Student: What is the starting design, and how does it sit on its target?

Tutor: It is a 65-residue helical minibinder against an HTH arsR-type domain-containing protein from Roseibium.

Target sequence: MIGQTDPQPDACDVRPNSFEDLARVYRALGHPARLAILDNLANRSQACCGDIVRCLPLAQSTVSQHLNVLKEAGLLECRVEGRSCHYRINLSVLRQAVGASHDYLSAVSAAPDIPLVECLDQTGSDTGLIPAKETAFD

Starting binder: SLEYYRRRFEELLRRLPPERARGYRAFYDEAKEEIRERGEEDPEEAEIRLLRFIIDSMEGVLRNQ

Co-folded model of the target and the binder:
């Protein structure tokens, strides 16, 4: 009897597995048309429009290129049903990417806010960078 | 008509969260420029198709709230 445990593999360690994996996702998402494709697939009433290639107002070769980029990144699945290829979001992959992206950006954004100062010009001495002094109110 | 779809697009933009509205506006602007650069035989029809696609997405977002 297999328990119904949480399939998330890294609940305690949510850092990105590798910069290359995360960058691959960012490259795939780094185009407005591809974001629009994913947004449409996530929000439409689904079975009504079957063939996104016909619904999207771009050239069909351009649409196919965008869909291939998303599919090669693992973000889309194509299922052949009859003569049509039906695309859907691979939610498992997308959720992993959301977690990895959140962990990375959260860590980087937690860096201290250390202002740059003109230490060599202002001090006239051997001291290096001097943190900007926050003065009291007027 | 094109005017109808442009008006509907602007109406939906006002109902969306600002970050989503900016995304849809940016996509529309870029796709419309691609239609013009490509020299579409019927650019008005291409823009109507673009607007219908975006409107479908925006209505879905509002429906899911």
């Amino acid at each position: 009897m297999i328990g119904q445990t949480d399939p998330q593999p890294d609940a305690c360690d949510v850092r990105p597995n590798s910069f290359e994996d995360l960058a691959r996702v960012y490259r795939a998402l780094g185009h407005p048309a591809r974001l629009a494709i994913l947004d449409n697939l996530a929000n439409r009433s689904q079975a009504c429009c079957g063939d996104i290639v016909r619904c999207l107002p771009l050239a069909q070769s351009t649409v196919s290129q965008h869909l291939n980029v998303l599919k090669e990144a693992g973000l889309l699945e194509c299922r052949v049903e009859g003569r049509s290829c039906h695309y859907r979001i691979n939610l498992s992959v997308l959720r992993q990417a959301v977690g990895a992206s959140h962990d990375y950006l959260s860590a980087v954004s937690a860096a201290p806010d250390i202002p740059l100062v003109e230490c060599l010009d202002q001090t006239g001495s051997d001291t290096g960078l001097i943190p900007a002094k926050e003065t009291a109110f007027d | 008509s094109l005017e109808y779809y442009r008006r509907r697009f602007e109406e939906l933009l006002r109902r969306l969260p600002p970050e989503r509205a900016r995304g849809y506006r940016a996509f529309y602007d870029e796709a419309k420029e691609e239609i013009r650069e490509r020299g579409e035989e019927d650019p008005e029809e291409a823009e109507i198709r673009l607007l219908r696609f975006i409107i479908d997405s925006m209505e879905g977002v509002l429906r899911n709230q």

From the binder's helix 2, R20 and Y24 engage target D39, F27 rests on target P32, A33 and A36, and R38 touches target A59. From helix 3, F53 nestles among target A36, N40, C55 and L56, R49 and L50 lie against target P57, D56 and S57 hydrogen-bond to target N40, and V61 meets target N43. All structures and binding effects here are computed, and only experiments could confirm them.

Student: Does R38F+F53W help or hurt?

Tutor: It is predicted to hurt. The binder's contacts with target A59 and around target C55 give way to an uncertain placement. Losing a charge or enlarging the central ring could be responsible.

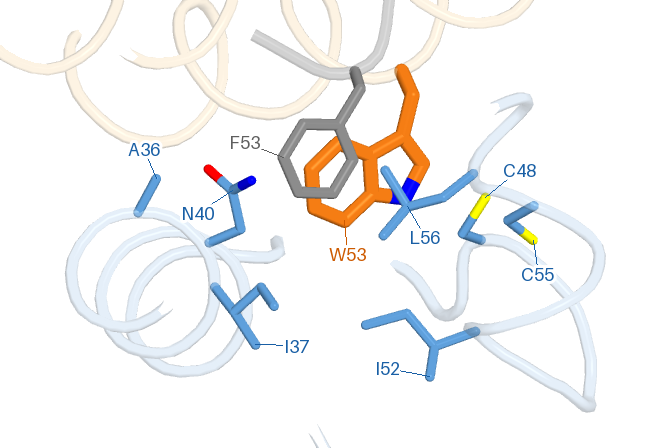
F53W near target A36, N40, C55 and L56, with the old side chain gray, the new one orange and target residues blue. Only one of the repeated predictions is pictured each time, with dashes for its possible hydrogen bonds; the text counts only contacts that most of the models share.

Student: Is Y28F+F53W likely to gain or lose affinity?

Tutor: Likely neither. Binder position 28 makes no lasting contact either way. W53 keeps the phenylalanine's partners and adds target I37, and binder F27 reaches target L56, but binder D56 loses its hydrogen bond to target N40. These changes may cancel, and the starting design stays.

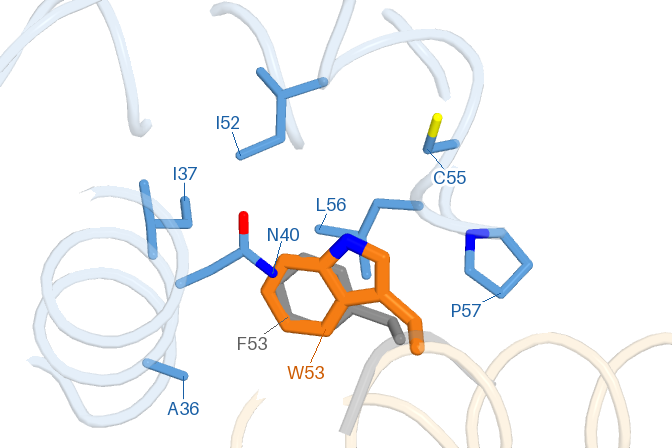
F53W among target A36, I37, N40, C55 and L56.

Student: Is G60N a poorer binder than the best design so far?

Tutor: Yes, it is predicted to be poorer. Binder G60 only grazes target N43, and with asparagine no reliable pose emerges. There may be little room for a side chain.

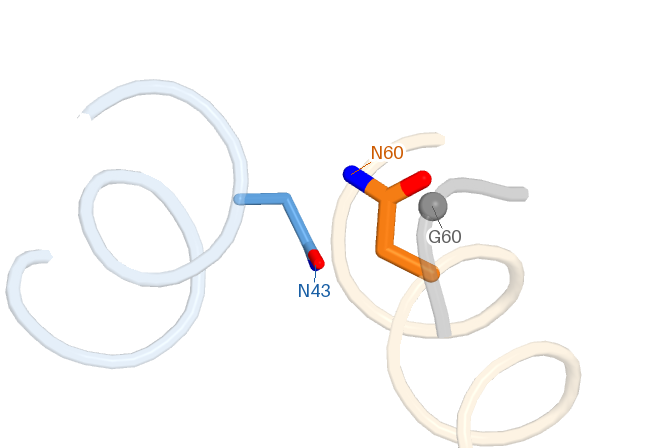
G60N beside target N43.

Student: How should F27V rank against the best design so far?

Tutor: Below it in predicted binding, with no dependable pose. The binder's ring covers target P32, A33 and A36, and valine is probably too short to span that nonpolar patch.

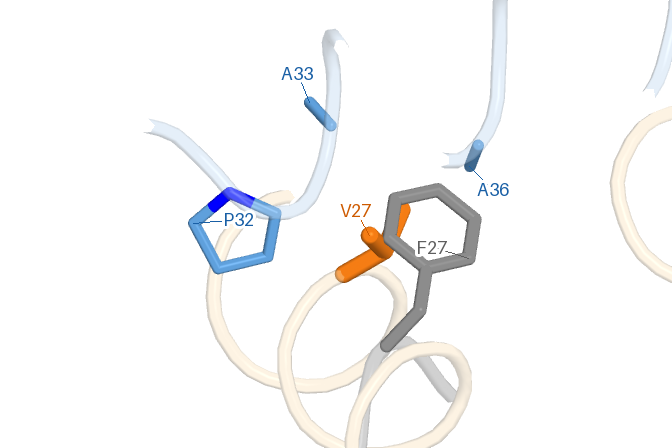
F27V facing target P32, A33 and A36.

Student: Does R63K help or hurt?

Tutor: Neither, as modelled, so it is not kept. The binder's arginine brushes target N43, while lysine lies against target S45. This peripheral position seems to accept either positive side chain.

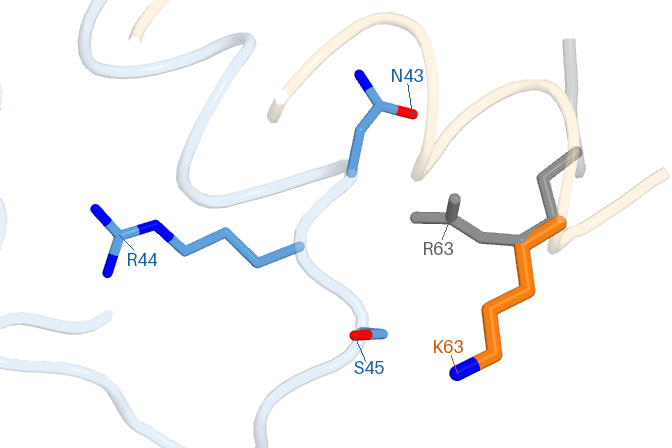
R63K near target N43, R44 and S45.

Student: Should F27Y+R49L gain or lose affinity?

Tutor: Predicted affinity holds, and neither replacement is adopted. Binder Y27 covers the same patch as phenylalanine. L49 gives up arginine's hydrogen bond to the target L56 backbone and hardly reaches target P57, suggesting that bond is dispensable.

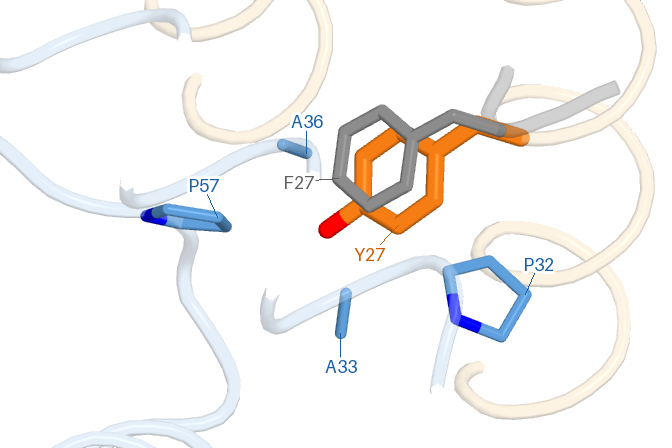
F27Y with target P32, A33 and A36.

Student: Would A31R+S57Y be a poorer binder?

Tutor: Yes, by prediction, and its placement is unclear. Binder A31 just skims target L58, and binder S57 hydrogen-bonds to target N40. A charge near leucine or a bulky ring replacing serine could each be costly.

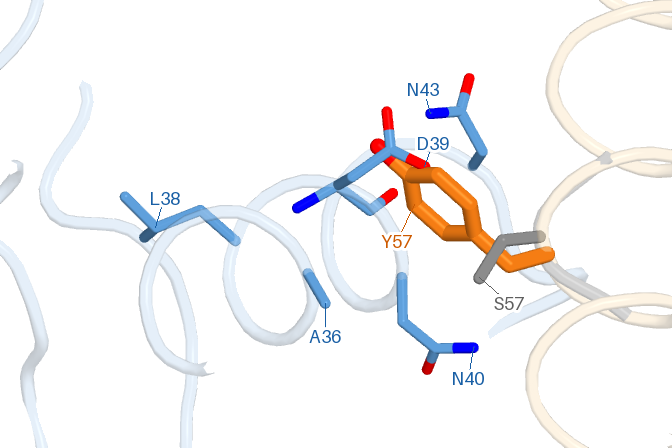
S57Y, overlaid on the earlier design's pose, near target D39, N40 and N43.

Student: Where does S57M+G60N rank?

Tutor: Below the best design so far, with no trustworthy pose predicted. Methionine cannot reproduce serine's hydrogen bond to target N40, but G60N is unfavorable alone, so S57M's share is unknown.

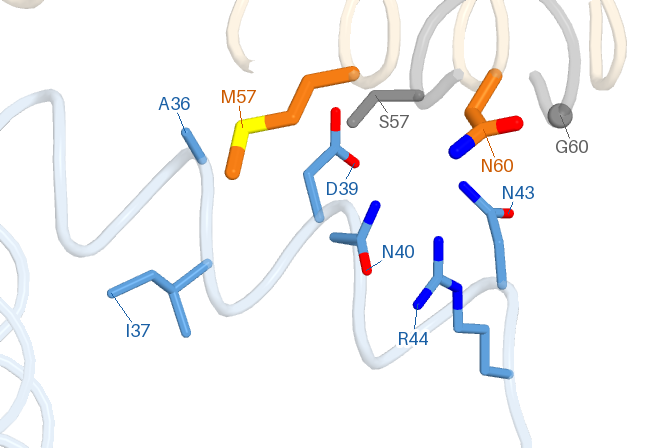
S57M+G60N near target N40, N43 and R44.

Student: Does A31R+F53I help or hurt?

Tutor: It is expected to hurt, and no convincing complex forms. Isoleucine may fill the space between target A36 and L56 less well than a flat ring, though binder R31 also appears in another poorer variant.

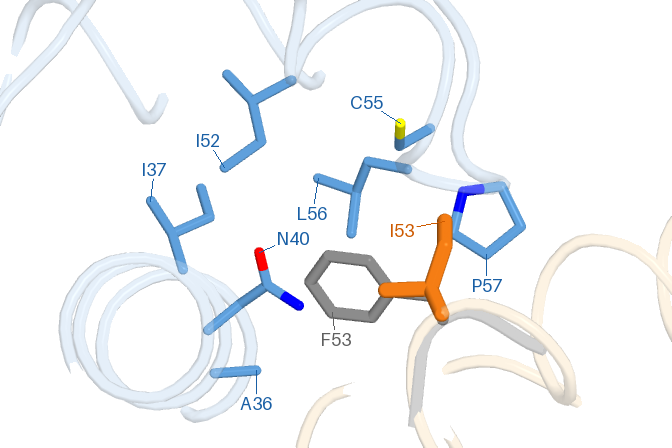
F53I, overlaid on the earlier design's pose, near target A36, N40, C55 and L56.

Student: Is F27W likely to gain or lose affinity?

Tutor: Likely to lose it. The binder's fit against target P32, A33 and A36 becomes uncertain. Given the valine and tyrosine results, this patch seems sized for a single aromatic ring.

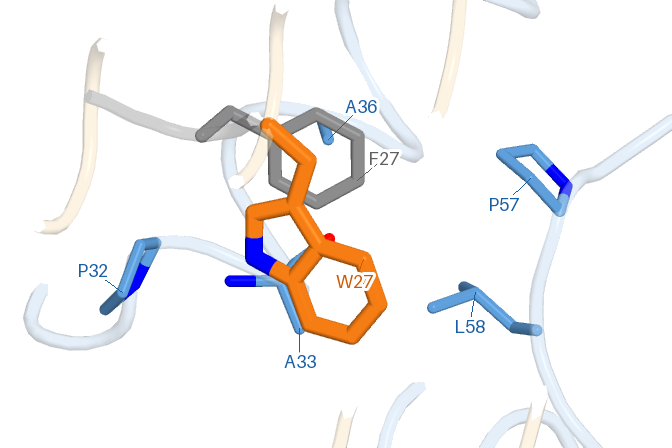
F27W near target P32, A33 and A36.

Student: Is A31M a poorer binder?

Tutor: No, it is predicted to be better, and becomes the best design so far. Where alanine hardly reaches target L58, methionine settles against target P57. Its long, flexible, nonpolar side chain plausibly fills a gap beside this loop.

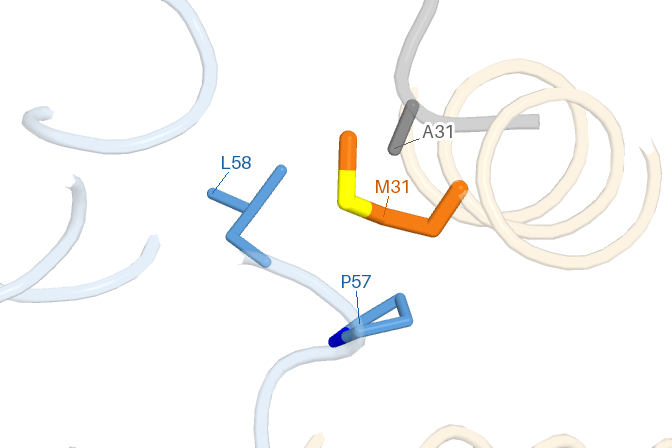
A31M beside target P57 and L58.

Student: How does adding E30M+R49I rank against that design?

Tutor: Far above it in predicted binding, so both carry forward. Binder M30 touches target P32 as glutamate does, but without a charge. Binder R49, by now hydrogen-bonded to the target R54 backbone, becomes an isoleucine lying against target L56 and P57. Binder R38 also gains a hydrogen bond to the P57 backbone. Nonpolar side chains probably suit these surfaces better, though the credit cannot be divided.

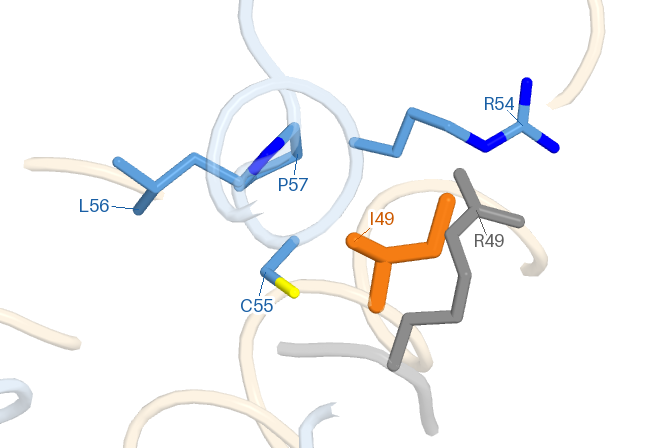
R49I near target R54, C55, L56 and P57.

Student: Does I49D+D56E help or hurt?

Tutor: The prediction is that it hurts. Binder D49 trades target L56 and P57 for C55, and binder L50 loses target P57. Binder E56 keeps the hydrogen bond to target N40 and adds a salt bridge to target R44, while binder E34 and R38 reach target L58. Those gains apparently do not compensate, perhaps because a charge now borders the nonpolar loop.

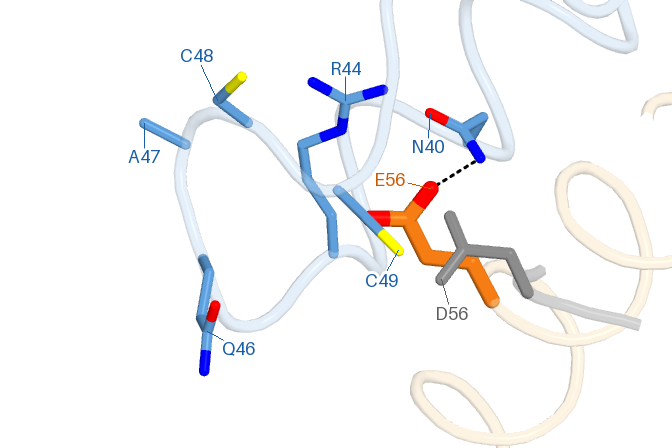
D56E near target N40 and R44.

Student: Should I35T+D56E gain or lose affinity?

Tutor: It is likely to lose a great deal. Binder I35 now rests on target P57, which the smaller, polar threonine scarcely reaches. Binder E56 still hydrogen-bonds to target N40. Lost packing is a plausible cause, but both poorer variants share D56E, so it may contribute.

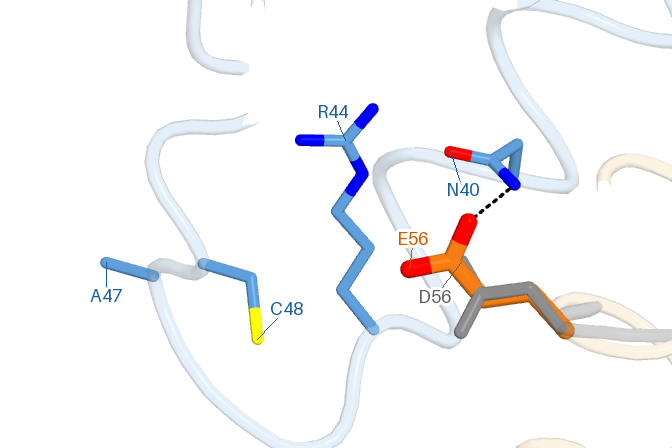
D56E with target N40, R44, A47 and C48.

Student: Is M30E+M31A a poorer binder?

Tutor: Yes, far poorer as computed. Binder E30 only brushes target P32, and A31 loses methionine's hold on target P57 and L58. Binder I35 and R38 also let go of P57. Since I49 remains, the methionines appear to matter greatly as a pair.

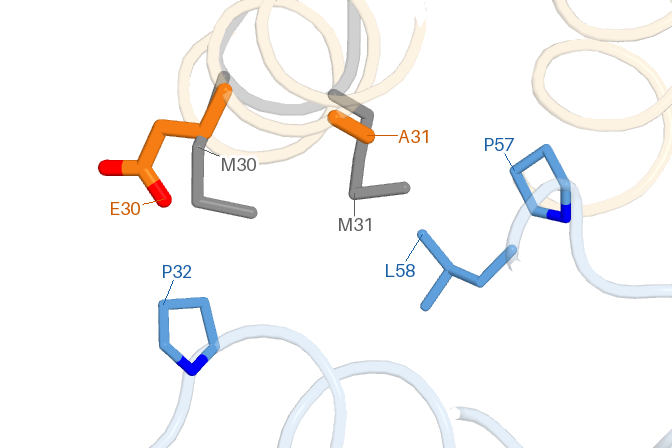
M30E+M31A near target P32, P57 and L58.

Student: How does F53W alone rank?

Tutor: Far below the best design so far in predicted binding. The binder's packing on target A36, N40, C55 and L56 gives way to an unreliable pose. Tryptophan is tolerated alongside Y28F in the starting design, so its fit seems to depend on its surroundings.

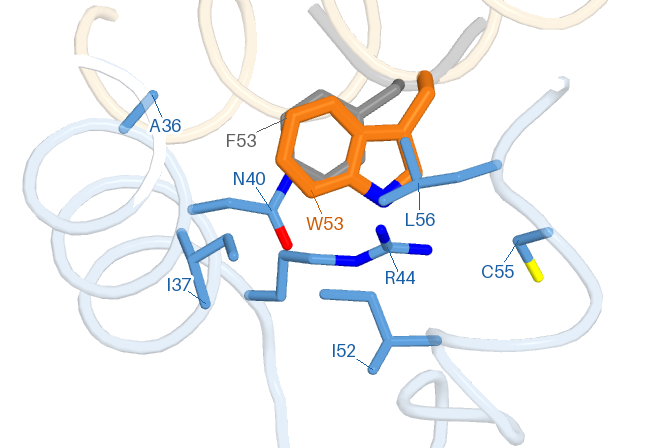
F53W near target A36, N40, C55 and L56.

Student: Does A46K+I54L help or hurt?

Tutor: It is predicted to help, and both are kept. Binder K46 lies against target P57, which alanine hardly reaches, probably using its hydrocarbon stretch. Binder position 54 makes no consistent target contact either way, and binder R38 loses its bond to the P57 backbone. Added packing could explain the gain, but so could an internal effect of L54.

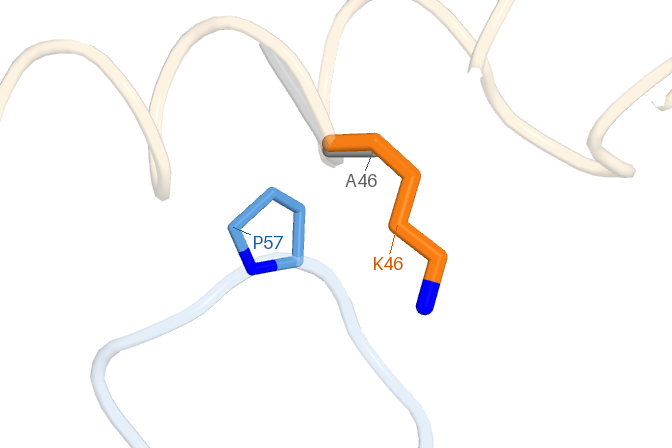
A46K beside target P57.

Student: Which design is best overall?

Tutor: The one carrying E30M+A31M+A46K+R49I+I54L. It is predicted to bind far better than the start, with a confidently modelled interface.

Final binder: SLEYYRRRFEELLRRLPPERARGYRAFYDMMKEEIRERGEEDPEEKEIILLRFLIDSMEGVLRNQ

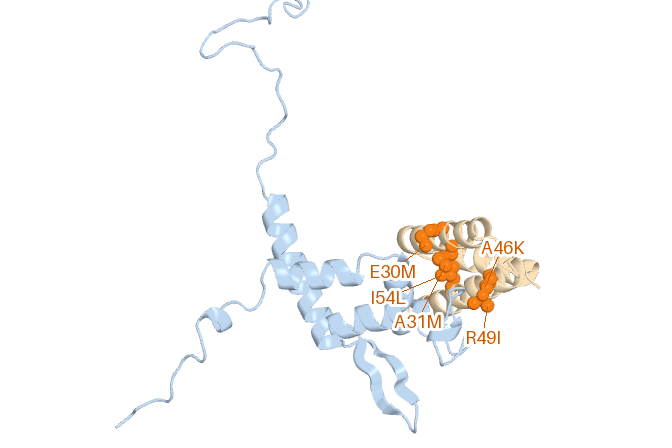
The final complex, with the target pale blue, the binder pale orange and side chains that differ from the start as orange spheres.

Student: What does this target want from a binder?

Tutor: The predictions favor nonpolar coverage of its L56, P57 and L58 loop, supplied by binder M31, I35, I49, L50 and the stem of K46, with M30 against target P32. They favor single aromatic rings at the center: phenylalanine, or perhaps tyrosine, at binder position 27, and phenylalanine at 53. Around these, the best design keeps polar contacts, with binder R20 and Y24 on target D39, and binder D56 and S57 on target N40.

They disfavor valine or tryptophan at binder position 27, asparagine at 60, and tryptophan at 53 in the improved interface. With less certainty, because the replacements come in pairs, they argue against arginine at 31, aspartate at 49, threonine at 35, isoleucine at 53, and longer side chains at 56 or 57.